The surface that the binder covered on its target, a MoaD/ThiS family protein from Chloroflexota, was a largely nonpolar patch assembled from helices, loops and a little strand. Two prolines, a leucine and a phenylalanine lay among serine, threonine, histidine and arginine side chains. The starting design, an 87-residue minibinder with three helices, also reached a stretch near the target's C-terminus.

Target sequence: MPSFRIPTPLRPYTGSKAEIAVAGDTVGAALQDLTRQYPDLHKHLYAESGELRSFVNIFLDQENVRFLQGTATAVKESDQLRIVPSMAGGQEIFPRIHANHAKIKIELAEIREIGG

Starting binder sequence: SEEEYQELLEQLYQQVVSLDGLANGGRNGKYPVDEGLLNFIRLIIRSAYNIAKKIKKMKNYDKELLNKLMKMADKAEKIYEELEAQQ

The predicted pose of the binder on its target:
Amino acid sequence: MPSFRIPTPLRPYTGSKAEIAVAGDTVGAALQDLTRQYPDLHKHLYAESGELRSFVNIFLDQENVRFLQGTATAVKESDQLRIVPSMAGGQEIFPRIHANHAKIKIELAEIREIGG
Amino acid sequence: SEEEYQELLEQLYQQVVSLDGLANGGRNGKYPVDEGLLNFIRLIIRSAYNIAKKIKKMKNYDKELLNKLMKMADKAEKIYEELEAQQ
Repeated sequence: MPSFRIPTPLRPYTGSKAEIAVAGDTVGAALQDLTRQYPDLHKHLYAESGELRSFVNIFLDQENVRFLQGTATAVKESDQLRIVPSMAGGQEIFPRIHANHAKIKIELAEIREIGG
Repeated sequence: SEEEYQELLEQLYQQVVSLDGLANGGRNGKYPVDEGLLNFIRLIIRSAYNIAKKIKKMKNYDKELLNKLMKMADKAEKIYEELEAQQ
């Protein structure tokens, strides 16, 4: 089954689980199954219009589905989906997340020198 | 452990960058300022402070780096308070 990785701030609504197995062969179907399993997530992900909130992004592995077929993007049994809130910079393409701690230190040191 | 510290620090970094984007996005009109946005910012703020609390209990952490991250979170929280007051 594919899975959703839940961002830490939303884990109180998934019983503290970081990954949730979901059914569905599209991103939209997988999201519907996720919110069926954990209904309290729905209001955090969807606006009253029924659309995903503009600041909520879905990644299929390393790709923002916004640049694929959106909620119609196909999902395979081995896929991991991620819910990612928008980040600073406002770019349409979200950089891949990785555990490069040295990059984090360099970026924050530059902010510190500016006087933040 | 060192692995746990690095993971927490990465989570905190990502959350602080998201807070900056969400709070400024609300202030500059990129996102509608509604209860959905305000609630999402509150969730991330709470999560960020909880992670910082965990890091502070560890034997070895970079105090200056943590302080800078939390200064950014505090700045975003002040913007959030402005947005909430205008609701």

All structures and binding effects described here came from computation, not experiment. Each round made one or more substitutions in the working design, the best binder up to that point. Residues belong to the binder unless identified as the target's.

Carrying E64→L, the modelled complex appeared about as stable as the starting one. Neither glutamate nor leucine made steady contact with the target from this spot on helix 3. Elsewhere, E10 and V17 lost contacts with target A99 and A88, respectively, at no evident cost. The starting sequence remained the working design.

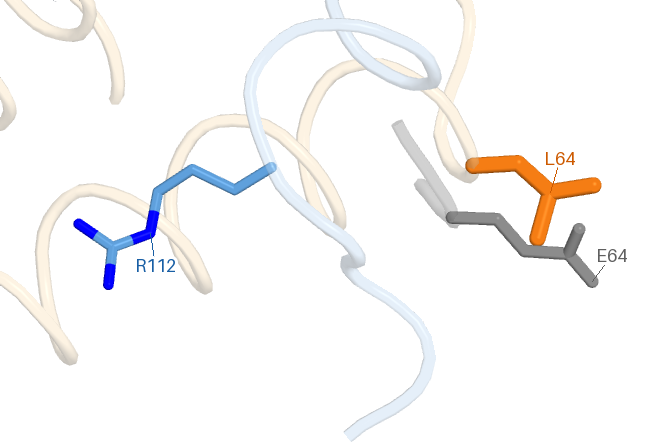
E64→L is shown with target R112, with the old side chain gray, the new one orange and the target's residues blue. The close-ups each come from a single predicted structure, whose polar contacts are dashed; the text follows the consensus of the predictions, so the two can differ.

Next came Q11→L, and the predicted verdict was a large loss. Q11, on helix 1, had formed a hydrogen bond with target T8, whereas the leucine variant could not be placed reliably on the target. This suggested that the position needed a polar side chain.

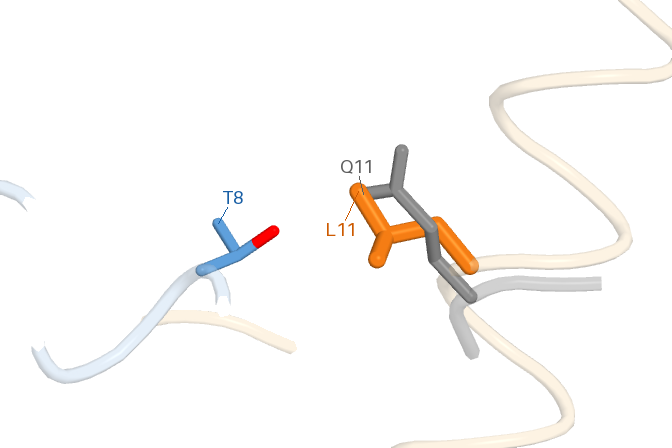
Q11→L is shown beside target T8.

When D20→L, L37→I and K71→Y were introduced together, the complex was predicted to be far weaker. D20 on helix 1 had rested against target A88 and L37 on helix 2 against target F55, while K71 on helix 3 had no steady partner. No dependable binding arrangement emerged, and the damage could not be assigned to any one substitution.

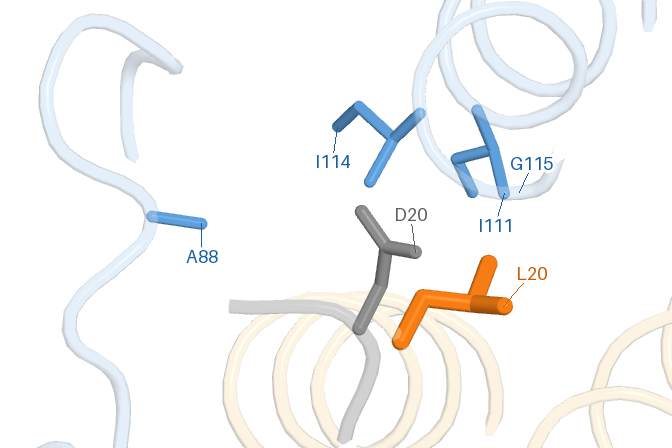
D20→L is shown with target A88, I111, I114 and G115.

The expected effect of G21→I was much weaker binding. This helix 1 glycine had just grazed target M87 and A88, and with isoleucine the binder's placement became uncertain. Glycine lets a helix approach a surface closely, so a branched side chain probably had no room.

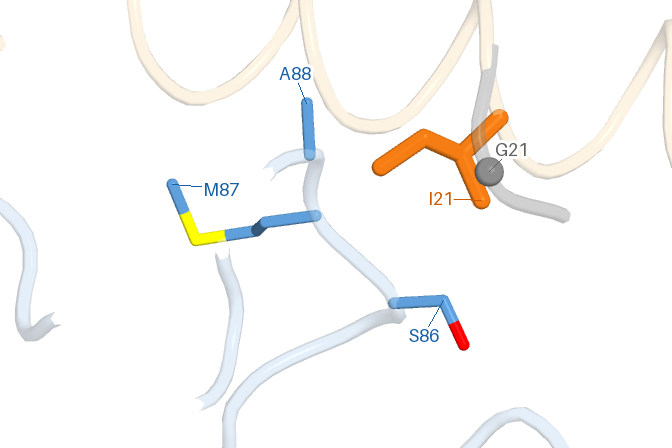
G21→I is shown with target S86, M87 and A88.

The computed binding call for F40→R was a large loss. From helix 2, F40 had nestled among target L10, H44, F55 and P85. The arginine variant found no convincing fit, plausibly because it put a charge where an aromatic ring had filled a mostly nonpolar hollow.

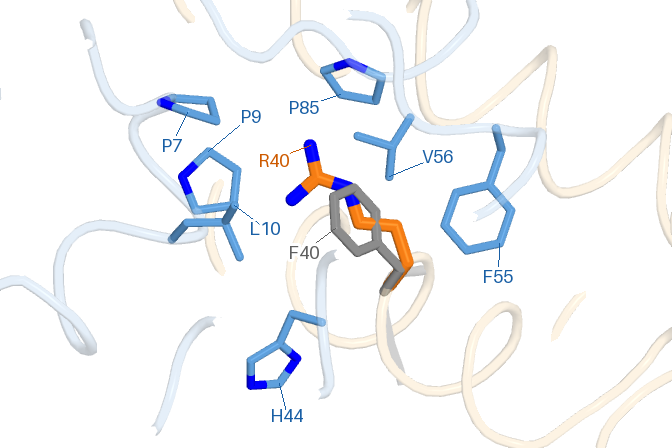
F40→R is overlaid on the earlier design's pose, among target residues including L10, H44, F55 and P85.

Carrying S47→L, the modelled complex appeared far less stable than that of the working design. The small helix 2 serine had sat against target P9, and leucine left the binding geometry unresolved. Crowding was a likely cause, though the missing hydroxyl may also have mattered.

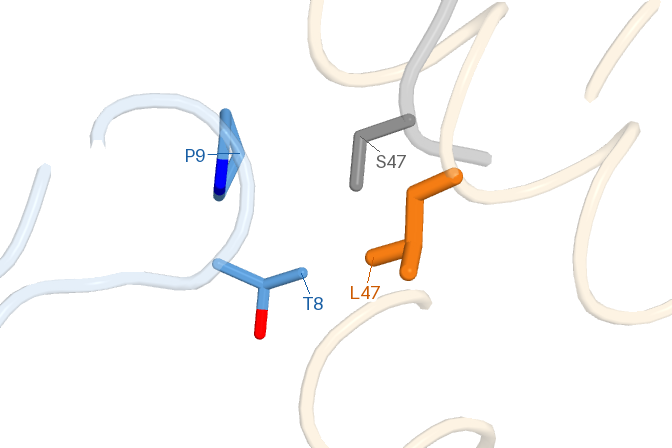
S47→L is overlaid on the earlier design's pose, beside target T8 and P9.

For I44→V, the predicted verdict was a gain. Isoleucine on helix 2 had touched target P9 and P85, while valine, one carbon smaller, kept only P9. The binder shifted, and L9, E10 and D62 lost their respective contacts with target H101, A99 and K105. Lost contacts hardly explain a gain, but the smaller side chain may have let the helix settle more comfortably. This variant became the working design.

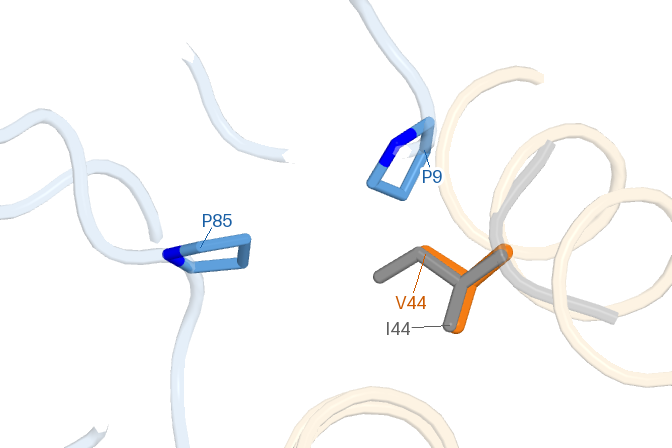
I44→V is shown with target P9 and P85.

When L43→P was introduced, the predicted complex was much weaker. L43 had lain against target Y13 and H44, and the proline variant had no well-defined placement. Proline lacks the backbone NH that a helix uses for hydrogen bonding, so it probably distorted helix 2 as well as removing leucine's packing.

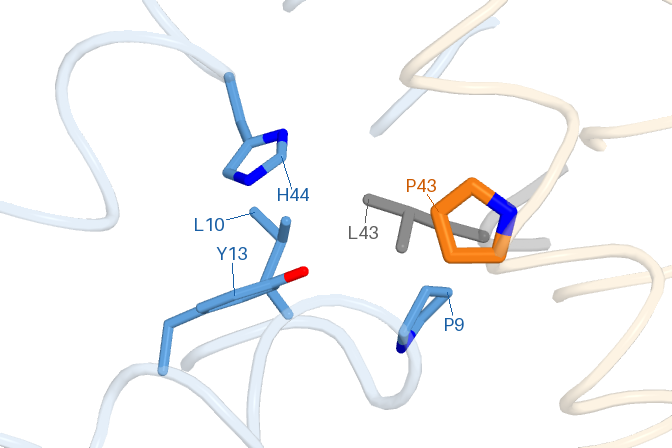
L43→P is overlaid on the earlier design's pose, with target P9, L10, Y13 and H44.

The expected effect of Q15→D was stronger binding. Both side chains leaned on target P9 from helix 1, so that contact did not explain the gain. Elsewhere, S18 gained a hydrogen bond to the backbone of target P85, L9 returned to target H101, and D62 regained its salt bridge with target K105. Meanwhile, Q11 lost its hydrogen bond to target T8 and V17 left target M87. The benefit may have come from this broader adjustment, and D15 joined V44 in the working design.

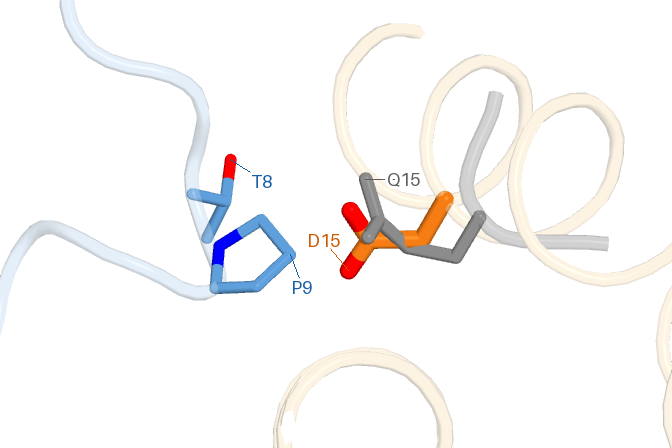
Q15→D is shown with target T8 and P9.

The computed binding call for Y13→W, D15→L and K75→W together was a large loss. On helix 1, W13 still lay against the target's C-terminal stretch but lacked tyrosine's hydrogen bond to target E107, and L15 still touched target P9. On helix 3, W75 made a new contact with target R112. Removing the recently favored aspartate may have hurt, but its share could not be separated from the others.

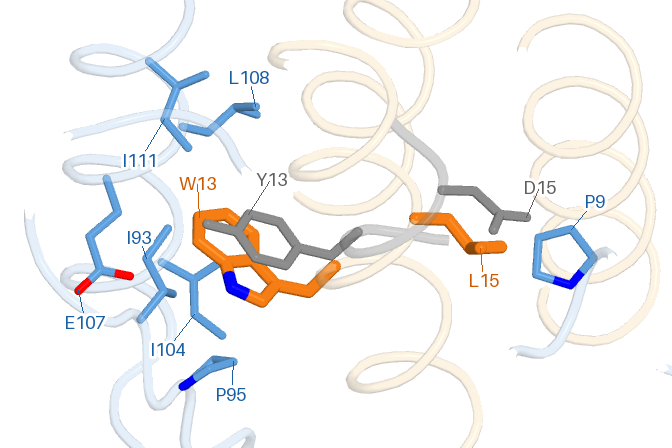
Y13→W and D15→L are shown with target residues including P9, I104, E107, L108 and I111.

Carrying D20→E, the modelled complex appeared about as stable as before. The longer acid kept the same charge and the same contact with target A88. V17 and S18 picked up contacts along that target loop without any clear benefit, and the substitution was not kept.

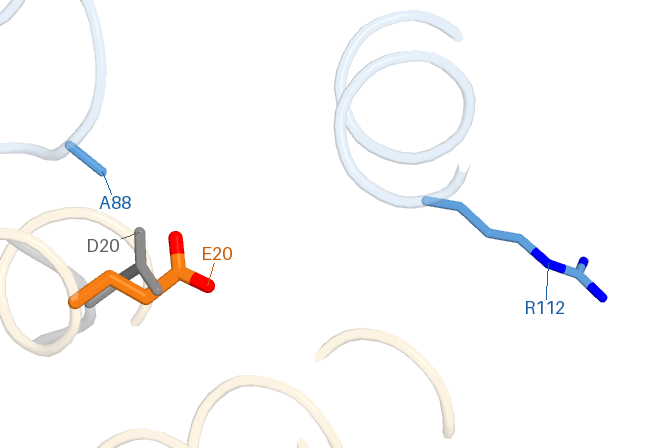
D20→E is shown with target A88 and R112.

The next round combined Y13→F, V17→F and Y31→A, and the predicted verdict was a large loss. Position 13 lost the hydroxyl suited to bonding with target E107, and position 17, which had only brushed target A88, grew bulkier. Alanine removed a loop tyrosine that had covered target S54, F55 and S86 and hydrogen-bonded to S86. The variant could not be positioned with confidence, and any of these changes might have been responsible.

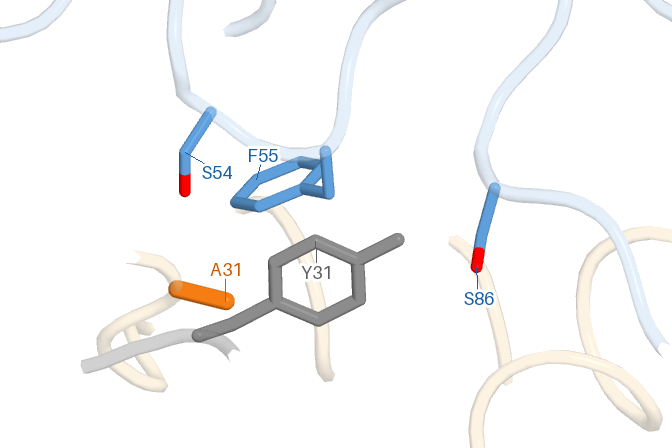
Y31→A is overlaid on the earlier design's pose, with target S54, F55 and S86.

When G36→K was introduced, the complex was predicted to be far weaker. The helix 2 glycine had made only glancing contact with target R53 and F55. Lysine pressed against that arginine, bringing two positive charges together, and N39 lost its hydrogen bond to target H44. Both crowding and repulsion were plausible causes.

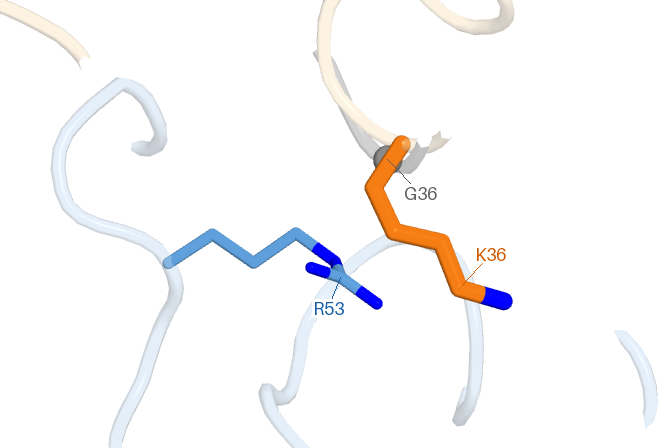
G36→K is shown beside target R53.

The expected effect of G36→Q was weaker binding. Glutamine also met target R53, and the bond between N39 and target H44 again disappeared. Since a neutral side chain hurt too, though less than lysine, bulk probably carried a cost here that positive charge made worse.

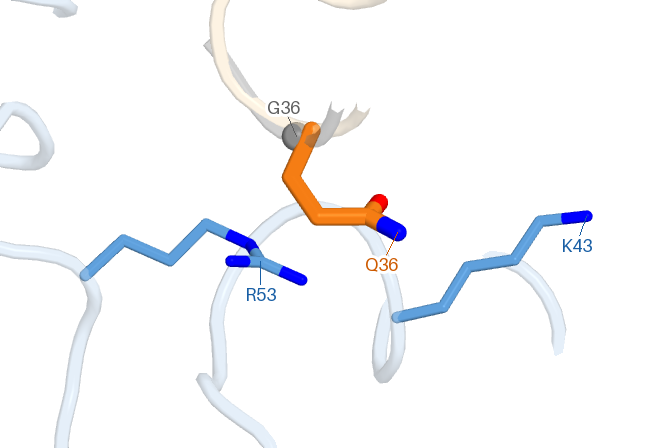
G36→Q is shown with target K43 and R53.

The computed binding call for L22→A was a large loss. L22 on helix 1 had fitted against target F55 and S86, whereas alanine offered only a backbone hydrogen bond to that serine. The binder moved: V17 reached target F94, but L9 left target H101 and F40 lost target L10 and H44. The leucine thus seemed to help hold F40 in place.

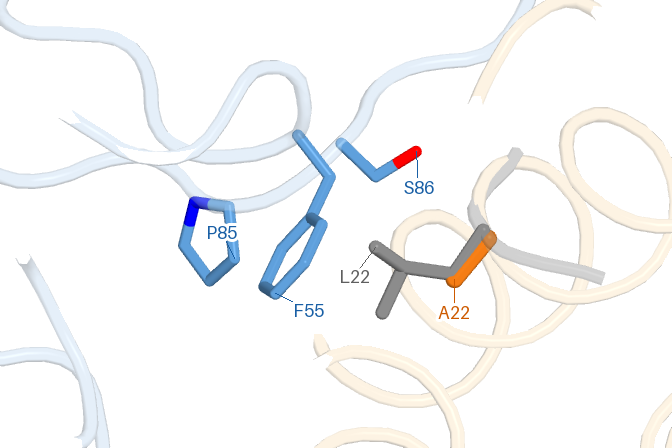
L22→A is shown with target F55, P85 and S86.

Carrying E64→D, the modelled complex appeared about as stable as that of the working design. Like glutamate and leucine, aspartate found no lasting target partner here. E10 gained a contact with target H98, but the working design stayed as it was.

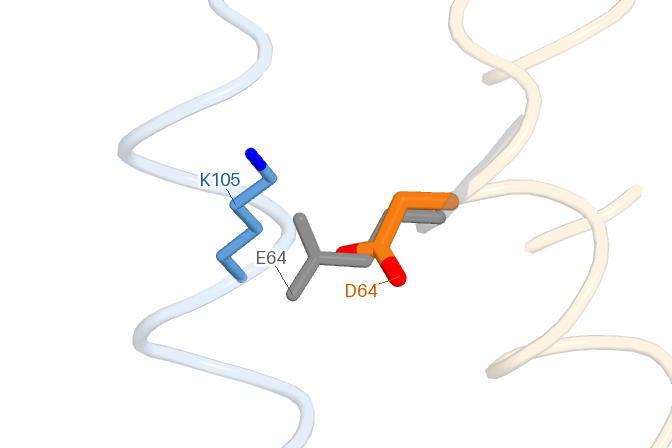
E64→D is shown with target K105.

For L9→F, the predicted verdict was neutral. Either side chain rested on target H101 from helix 1, and E10 again picked up target H98. The aromatic ring offered no apparent advantage, so leucine stayed.

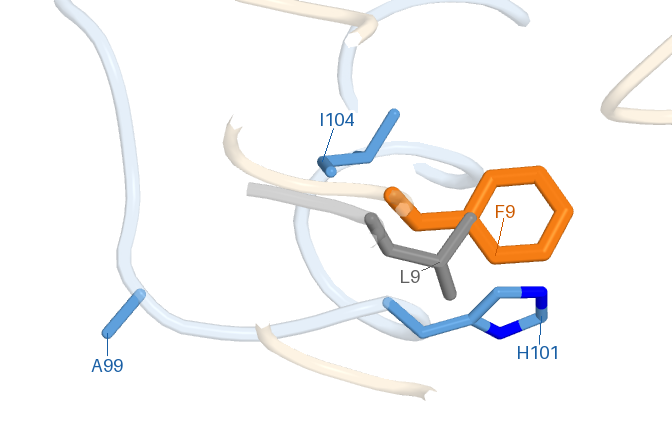
L9→F is shown with target A99, H101 and I104.

When Q11→D, Y13→H and D74→F were introduced together, the predicted complex was tighter. Q11 had by now only skimmed target T8 and R11, whereas D11 sat against the threonine and formed a salt bridge with the arginine. H13 gave up tyrosine's contacts with target I97, I104, E107 and L108 and merely grazed target F94. Position 74 on helix 3 had no steady target contact before or after. Both D15 and S47 gained hydrogen bonds to target T8. This polar network was an appealing explanation, although none of the substitutions was tested alone. All three were kept.

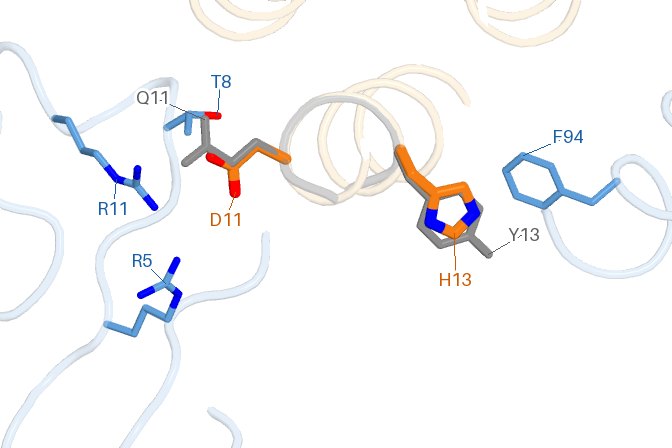
Y13→H and Q11→D are shown with target R5, T8, R11 and F94, with the old binder overlaid on the new pose.

That variant was the best of the series and was predicted to bind far better than the starting design. It carried Q11→D, Y13→H, Q15→D, I44→V and D74→F.

Final binder sequence: SEEEYQELLEDLHQDVVSLDGLANGGRNGKYPVDEGLLNFIRLVIRSAYNIAKKIKKMKNYDKELLNKLMKMAFKAEKIYEELEAQQ

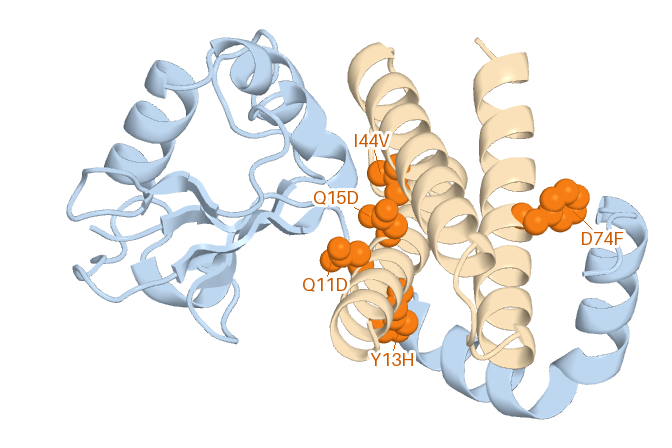
The whole final complex is shown with the target pale blue, the binder pale orange and the side chains that differ from the start as orange spheres.

Against this target, the predictions favored a closely fitted nonpolar core. It consisted of aromatic F40 among target L10, H44, F55 and P85, leucine at 22 against target F55, leucine at 43 against target Y13 and H44, and valine in preference to isoleucine at 44, over target P9. Y31 and L37 also covered target F55, though they were changed only in combinations. Around target T8, P9 and R11, short polar side chains fared best: aspartate at 15, serine at 47 and, with less direct support, aspartate at 11. The substitutions tried at 9 and 64 mattered little, and the best design did without steady contacts beyond target F94.

The predictions argued against adding bulk at glycines 21 and 36, especially a positive charge near target R53. They also disfavored leucine at 11 or 47, a charged arginine in place of F40, trimming L22 to alanine, and interrupting helix 2 with proline at 43.